The target was GDP-mannose pyrophosphatase from Arcobacteraceae, possibly a single domain of it.

Target sequence: MLKIVYENNWFSVAKEENWHYLIEKNSNNGAVVLILEENKNFILIKNYRKAIDKITIELPRGYGEINENSLEAAIREAYEETGYKINKTNIYKLGSINPNSAILSSTIDIFFAKVSAKDRIKKSDSEVIEIVKIDKNDINQFVINGVIKDSFTLSALYLYNLKYRN

Starting nanobody, numbered sequentially like the target: QVQLQESGGGLVQAGGSLRLSCAASGSTSSIHSMGWYRQAPGKEREFVATILGELGTVYADSVKGRFTISRDNAKNTVYLQMNSLKPEDTAVYYCAVGVRKDLLSLHEQDYWGQGTQVTVSS

Folding the sequences together gives this model.
């Protein structure tokens, strides 16, 4: 029998016999987007993650809003977090992942998008977005050396490599 | 503008150790990464190690476990501790820095030192 043993505005902790897992609220149509600018640089963000108390280098991502599919979420999250406006004709689904199937119920769709430098719209200083450009030929070394550890990012790079590097 | 001065090179027997230093001067507040590269006779310059501030360090596979990069931010100086040296490590070692804060690159660096020779005899 399922029992909720903790709840806040973002998730519930469910208990079913000896199993514990999270039911994320508003976790539909999640998306991660791998952005390649001018066929040269992947566009990532610097993000502070409280749970590990570290700055991470990761891809823009988030859940869909009301009436938003995952493609629309990918485009919106890319704009909000990096300032790049992605054209729907230049974004492609690579696949999906379960981020941690032992304790998380969500499925996240992974997209790849091509942009030009002109597609970036800077915002006011109050909305400063800290991005990092990484040459596509260098990114494997940043992964191997542990500079990039974010699982969504690693999954997206792997799926990208399967489709475009083969 | 940033100026870089390497030191610490020399001749050492295989299995030995050397410590390279690179002092940065000038507009040092703009430095986001500091690293080491090397060029052996007849070969292209290759990446050795770099410090990316809070993002950590990156090592080439050929030196991982033997070389250690470190930085003294107060002195704007980067060090390369080279242990278990092999004849294959013989090269001119260059210090390089990146000043473009939104770029992470192992091959595009903004300022280079003049180099210091490391020779490892068998």
């Amino acid at each position: 029998m399922l029992k909720i043993v903790y709840e806040n505005n973002w998730f519930s902790v469910a208990k079913e016999e000896n199993w514990h897992y999270l039911i994320e609220k508003n976790s539909n149509n999640g998306a991660v987007v791998l952005i390649l600018e001018e066929n040269k640089n992947f566009i990532l963000i610097k993000n502070y993650r409280k749970a590990i108390d570290k700055i991470t280098i990761e891809l823009p991502r988030g859940y869909g809003e009301i009436n938003e599919n995952s493609l629309e979420a990918a485009i919106r999250e890319a704009y909000e977090e990096t300032g790049y406006k992605i054209n729907k004709t230049n974004i492609y689904k690579l696949g999906s992942i379960n981020p941690n199937s032992a304790i998380l119920s969500s499925t996240i769709d992974i997209f790849f998008a091509k942009v030009s430098a002109k597609d970036r719209i800077k915002k006011s200083d109050s909305e400063v977005i800290e991005i990092v450009k990484i040459d596509k030929n260098d990114i494997n070394q940043f992964v191997i050396n542990g500079v990039i550890k974010d699982s969504f990012t690693l999954s997206a790079l792997y799926l990208y490599n399967l489709k475009y590097r083969n | 503008q940033v100026q870089l001065q390497e030191s610490g090179g020399g001749l050492v027997q295989a299995g030995g150790s050397l410590r390279l230093s690179c002092a940065a001067s000038g507009s040092t507040s703009s430095i986001h990464s500091m690293g080491w590269y090397r060029q052996a006779p007849g070969k292209e310059r290759e990446f050795v190690a770099t410090i990316l501030g809070e993002l950590g360090t990156v090592y080439a596979d050929s030196v991982k476990g033997r070389f250690t990069i470190s930085r003294d931010n107060a002195k704007n100086t980067v060090y390369l501790q080279m242990n278990s040296l092999k004849p294959e490590d013989t090269a001119v070692y260059y210090c390089a820095v990146g000043v473009r804060k939104d770029l992470l690159s192992l091959h595009e660096q903004d300022y280079w030192g003049q180099g210091t020779q490391v020779t490892v005899s068998s």

All structures and binding effects here were computed rather than measured.

## Variant 1: positions 52 and 104

The verdict on L to M at position 52 (CDR2) with L to S at position 104 (CDR3) was sharply reduced predicted binding. The binder's L52 had touched target F142 and V147. Its L104 had nestled against target V132, I134 and F142, with a backbone hydrogen bond to K133. The variant had no reliable pose, plausibly because small, polar serine could not cover that hydrophobic patch.

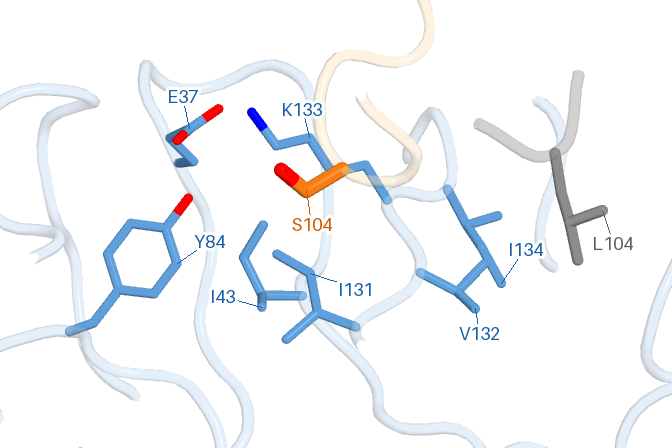
L to S at position 104, overlaid on the earlier pose near target V132, K133 and I134, with the old side chain gray, the new one orange and target residues blue. Dashes in these pictures mark polar contacts in a single prediction; the text follows the consensus of the predictions, so the two can differ.

## Variant 2: positions 104 and 105

With L to T at position 104 and S to F at position 105, the binder was predicted to hold the target far less firmly. No dependable pose emerged. Threonine is shorter and more polar than leucine, and phenylalanine cannot make the hydrogen bond that binder S105 had offered target D138. Either could have been responsible.

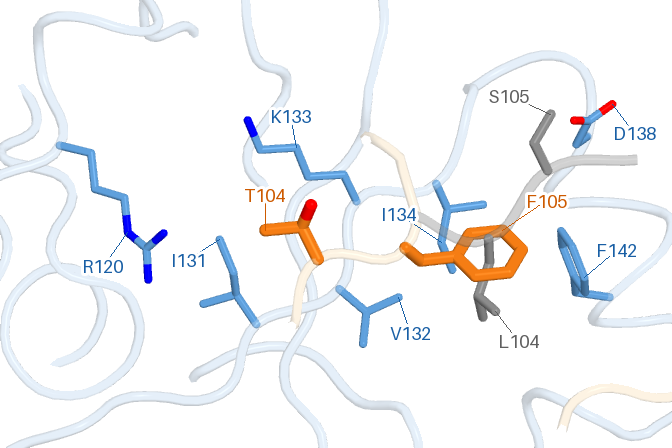
L to T at position 104 and S to F at position 105, overlaid on the earlier pose near target I134, D138 and F142.

## Variant 3: positions 102 and 107

Substituting D to E at position 102 and H to R at position 107, both in CDR3, enhanced predicted affinity. The longer E102 kept the backbone hydrogen bond to target K133, while gaining a salt bridge to R120 and contact with I131. Binder H107 had hydrogen-bonded to target D135 and D138; R107 formed salt bridges with them and bonded to the N137 backbone. Better charge pairing probably outweighed the loss of binder S105's bond to D138. Both substitutions were carried forward.

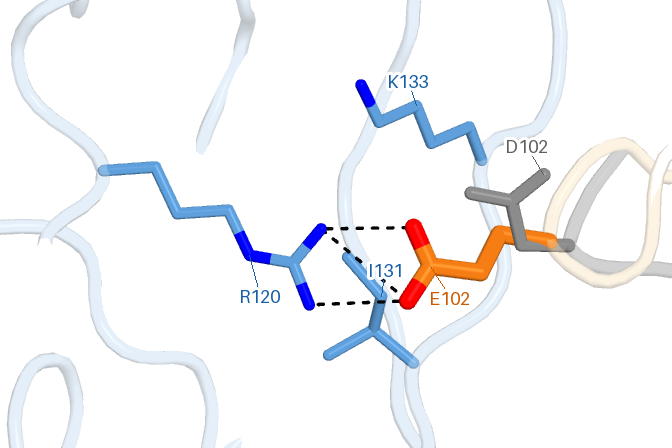
D to E at position 102, beside target R120, I131 and K133.

## Variant 4: positions 52 and 107

For L to F at position 52 with R to K at position 107, the computed verdict was improved binding. Binder F52 still met target F142, but no longer V147. K107 retained only the salt bridge to target D138, and binder L106 lost its backbone bond to that residue. Elsewhere, binder L55 reached target K46, and framework K64 hydrogen-bonded to the target's I144 backbone. These mixed changes did not clearly explain the gain. This became the best design so far, and the next variants built on it.

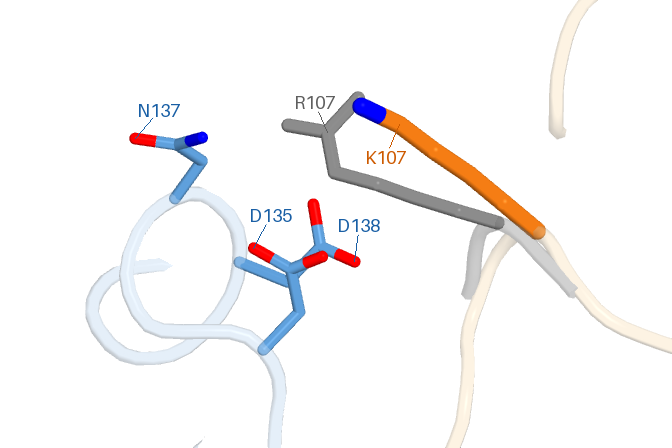
R to K at position 107, beside target D135, N137 and D138.

## Variant 5: positions 55 and 107

Given L to S at position 55 (CDR2) and K to G at position 107, the modelled binder gripped the target much less firmly. It could not be placed with confidence. Binder L55 had rested against target K46 and I57, so the pair likely sacrificed nonpolar contact there along with the salt bridge to target D138.

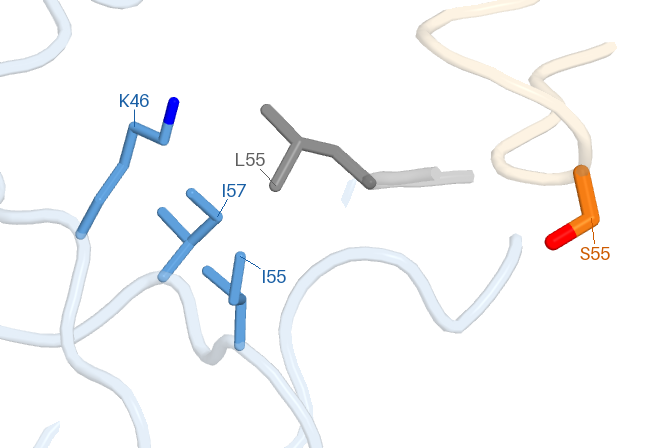
L to S at position 55, overlaid on the earlier pose near target K46, I55 and I57.

## Variant 6: positions 55 and 103

Substituting L to F at position 55 and L to I at position 103 (CDR3) greatly reduced predicted affinity. Binder F55 kept leucine's partners and added target I55, while I103 leaned on target K133, which L103 had only grazed. Binder L106 regained its backbone bond to target D138, but K64 lost its bond to I144. The contacts did not account for so large a drop.

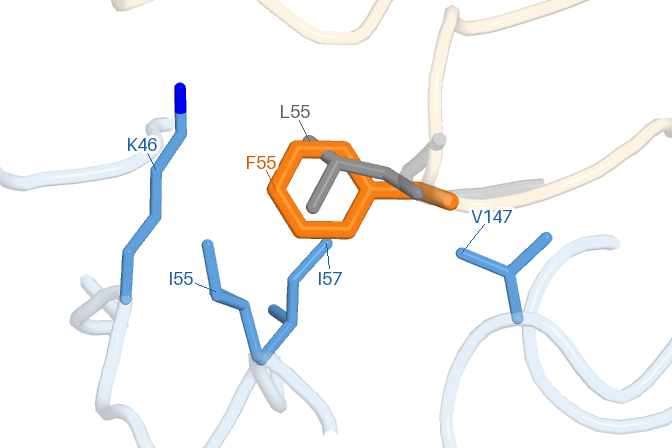
L to F at position 55, beside target K46, I55 and I57.

## Variant 7: positions 103 and 108

The verdict on L to M at position 103 with E to D at position 108 (CDR3) was essentially unchanged predicted binding. Binder M103 lay against target K133, and L55 slipped off target K46. E108 had formed a salt bridge with target K40 while sitting near the like-charged D135; the shorter D108 made no lasting contact. Losing an attraction and a repulsion together may have evened out. Neither substitution was kept.

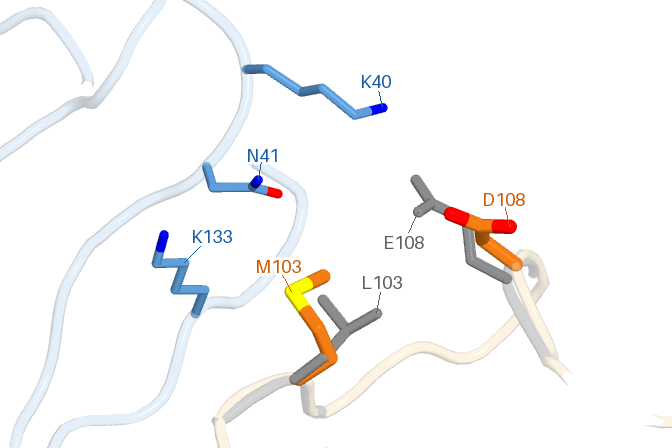
L to M at position 103 and E to D at position 108, near target K40 and K133.

## Variant 8: positions 52 and 106

With F to L at position 52 and L to V at position 106 (CDR3), the predicted hold on the target was far weaker. The restored L52 still touched target F142. Binder L106 had spanned D138, Q141 and F142 on a target helix, but V106 reached only F142. Binder L55, V58 and K64 also lost contacts. Valine was probably too short, although the reversion at 52 may have contributed.

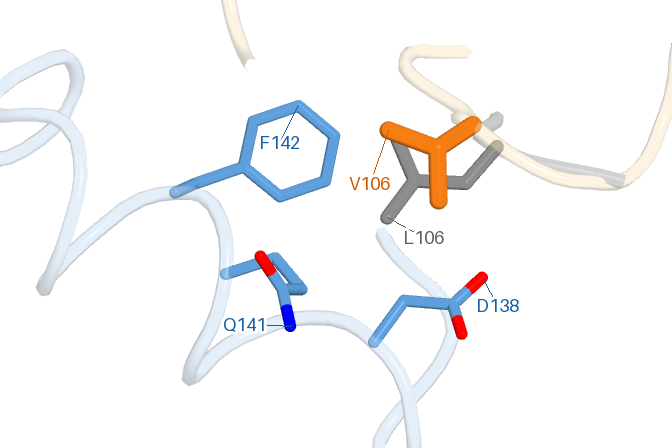
L to V at position 106, beside target D138, Q141 and F142.

## Variant 9: positions 58 and 59

Two CDR2 substitutions, V to Y at position 58 and Y to H at position 59, markedly lowered expected affinity. Binder V58 had fitted against target Q141, F142 and N145. Y58 gained a hydrogen bond to Q141 but left F142, and H59 lacked the backbone bond Y59 had made to N145. The bulky ring at 58 may have pushed this segment away from the helix.

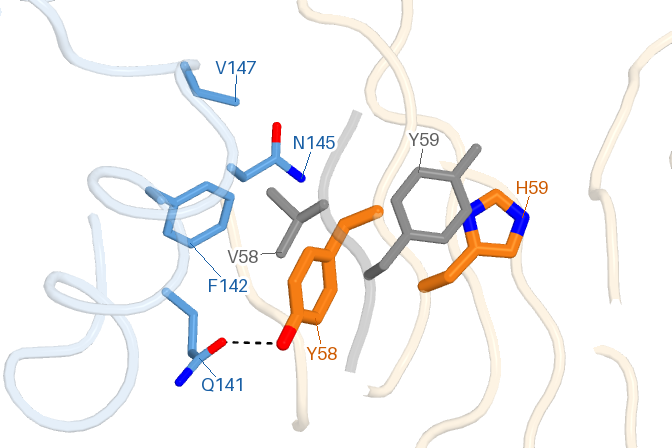
V to Y at position 58 and Y to H at position 59, near target Q141, F142 and N145.

## Variant 10: positions 59 and 103

For Y to S at position 59 with L to Y at position 103, the computed verdict was about the same binding. Binder S59 preserved the bond to target N145, as a backbone interaction can without the ring, and Y103 settled against target K133. This suggested that position 58 had been the larger problem in variant 9. The best design so far stayed in place.

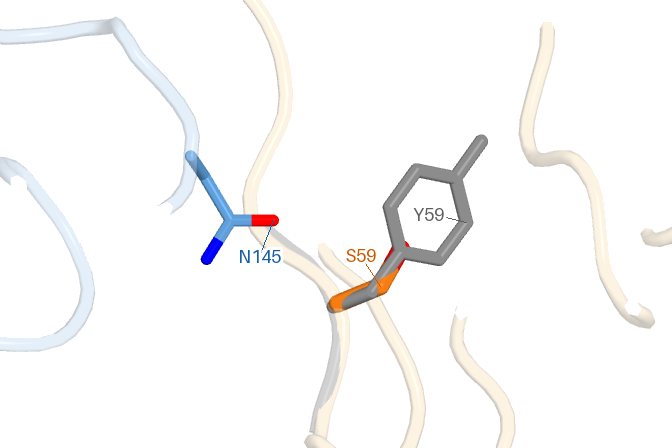
Y to S at position 59, beside target N145.

## Variant 11: positions 56 and 107

Carrying G to L at position 56 (CDR2) and K to E at position 107, the binder was predicted to hold on much more weakly. Its L56 pressed against target V147, which glycine had only brushed, but L55 lost target K46 and I57. E107 put a negative charge beside target D138, replacing a salt bridge. Both repulsion and a disturbed CDR2 were plausible causes.

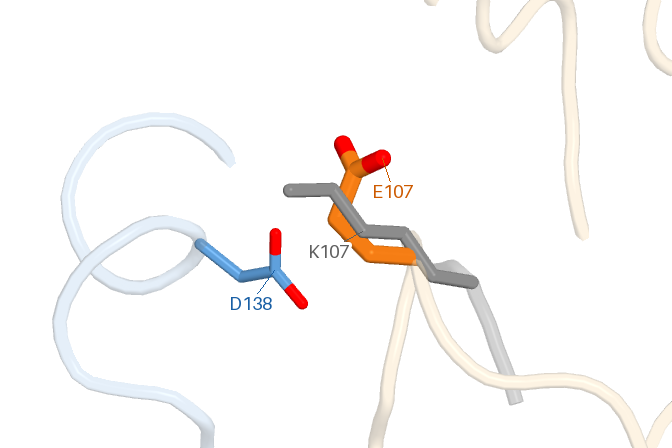
K to E at position 107, beside target D138.

## Variant 12: positions 58 and 106

Substituting V to S at position 58 and L to E at position 106 steeply reduced predicted affinity. No trustworthy pose was found. Binder V58 and L106 had both covered target Q141 and F142. Polar replacements likely suited that aromatic surface poorly, and glutamate would have brought a like charge toward target D138.

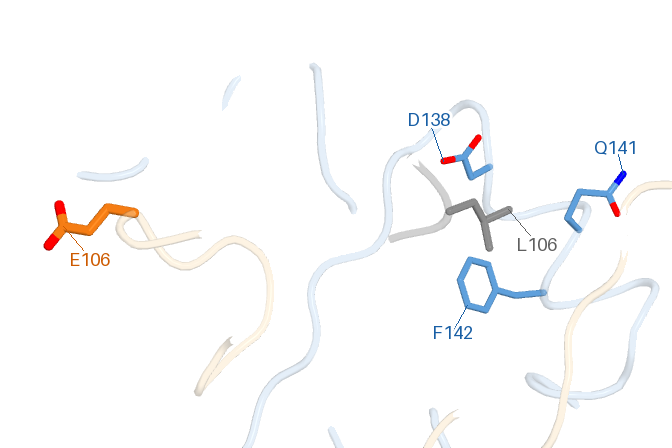
L to E at position 106, overlaid on the earlier pose near target D138, Q141 and F142.

## Variant 13: positions 103 and 104

The verdict on L to I at position 103 with L to M at position 104 was little change in predicted binding. Binder I103 touched target K133. M104 kept all of leucine's contacts and reached target I57, though binder L55 lost target K46. A long, flexible hydrophobic side chain apparently served as well as leucine. The tolerance of I103 here also cast suspicion on F55 in variant 6. Neither substitution was adopted.

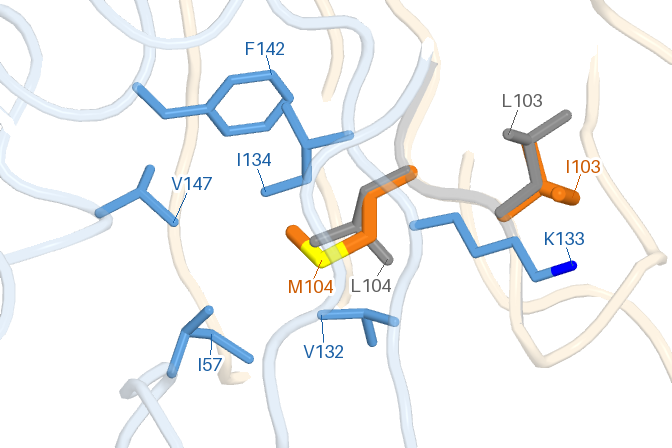
L to I at position 103 and L to M at position 104, near target I57, K133, I134 and F142.

## Variant 14: positions 55 and 104

With L to G at position 55 and L to G at position 104, the modelled grip was far looser. The binder's placement became uncertain. Glycine left no side chain to cover target I57 or the V132, I134 and F142 patch, and probably made both loops floppier.

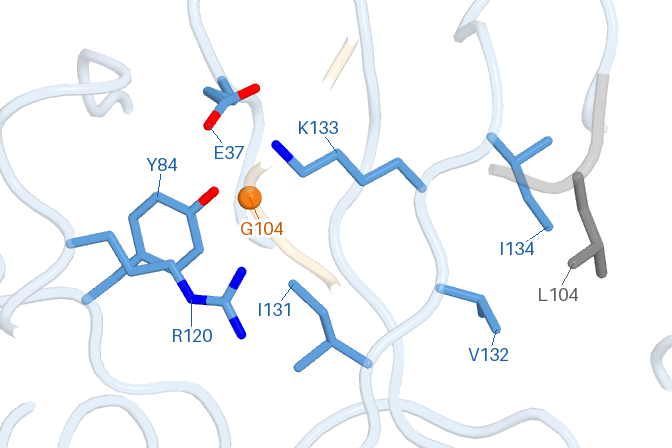
L to G at position 104, overlaid on the earlier pose near target V132, K133 and I134.

## Variant 15: positions 104 and 107

Substituting L to E at position 104 and K to N at position 107 strongly reduced predicted affinity. Again no reliable pose emerged. Burying glutamate in the target's hydrophobic patch would likely be costly, and neutral asparagine could not form the salt bridge to target D138.

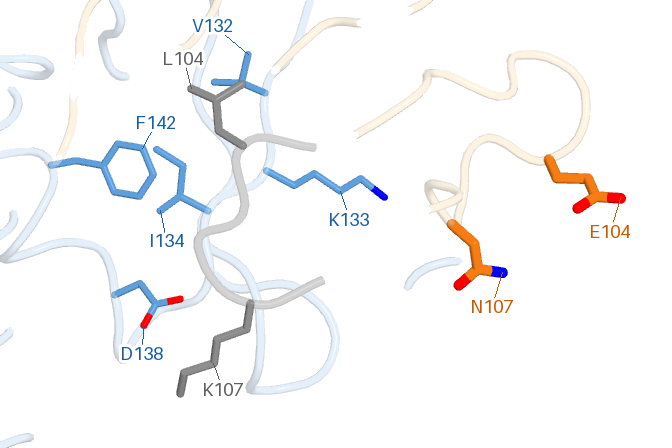
L to E at position 104 and K to N at position 107, overlaid on the earlier pose near target I134, D138 and F142.

## The best design and what the target favored

Variant 4 was the best overall, with a confidently modelled interface and far better predicted binding than the start. It carried L to F at position 52, D to E at position 102 and H to K at position 107.

Final sequence: QVQLQESGGGLVQAGGSLRLSCAASGSTSSIHSMGWYRQAPGKEREFVATIFGELGTVYADSVKGRFTISRDNAKNTVYLQMNSLKPEDTAVYYCAVGVRKELLSLKEQDYWGQGTQVTVSS

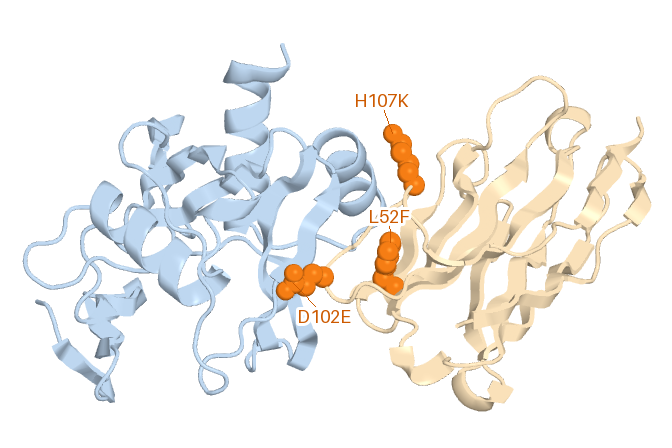
The final complex, with the target pale blue, the binder pale orange and side chains that differ from the start as orange spheres.

Because substitutions came in pairs, the lessons for single positions were inferences. The predictions favored hydrophobic cover around target F142: leucine or methionine at binder position 104, leucine at 106, valine at 58 and phenylalanine at 52, with leucine at 55 against target I57. Around this core they favored complementary charges, namely glutamate at 102 facing target R120 and lysine or arginine at 107 facing target D138.

Backbone hydrogen bonds tied binder 102 and 104 to target K133, and binder 59 to target N145. Position 103 accepted varied side chains, 59 accepted serine and 108 accepted aspartate. The predictions argued against small or polar residues at 55, 58, 104 and 106, aromatic rings at 55 or 58, and glycine, asparagine or glutamate in place of the positive charge at 107.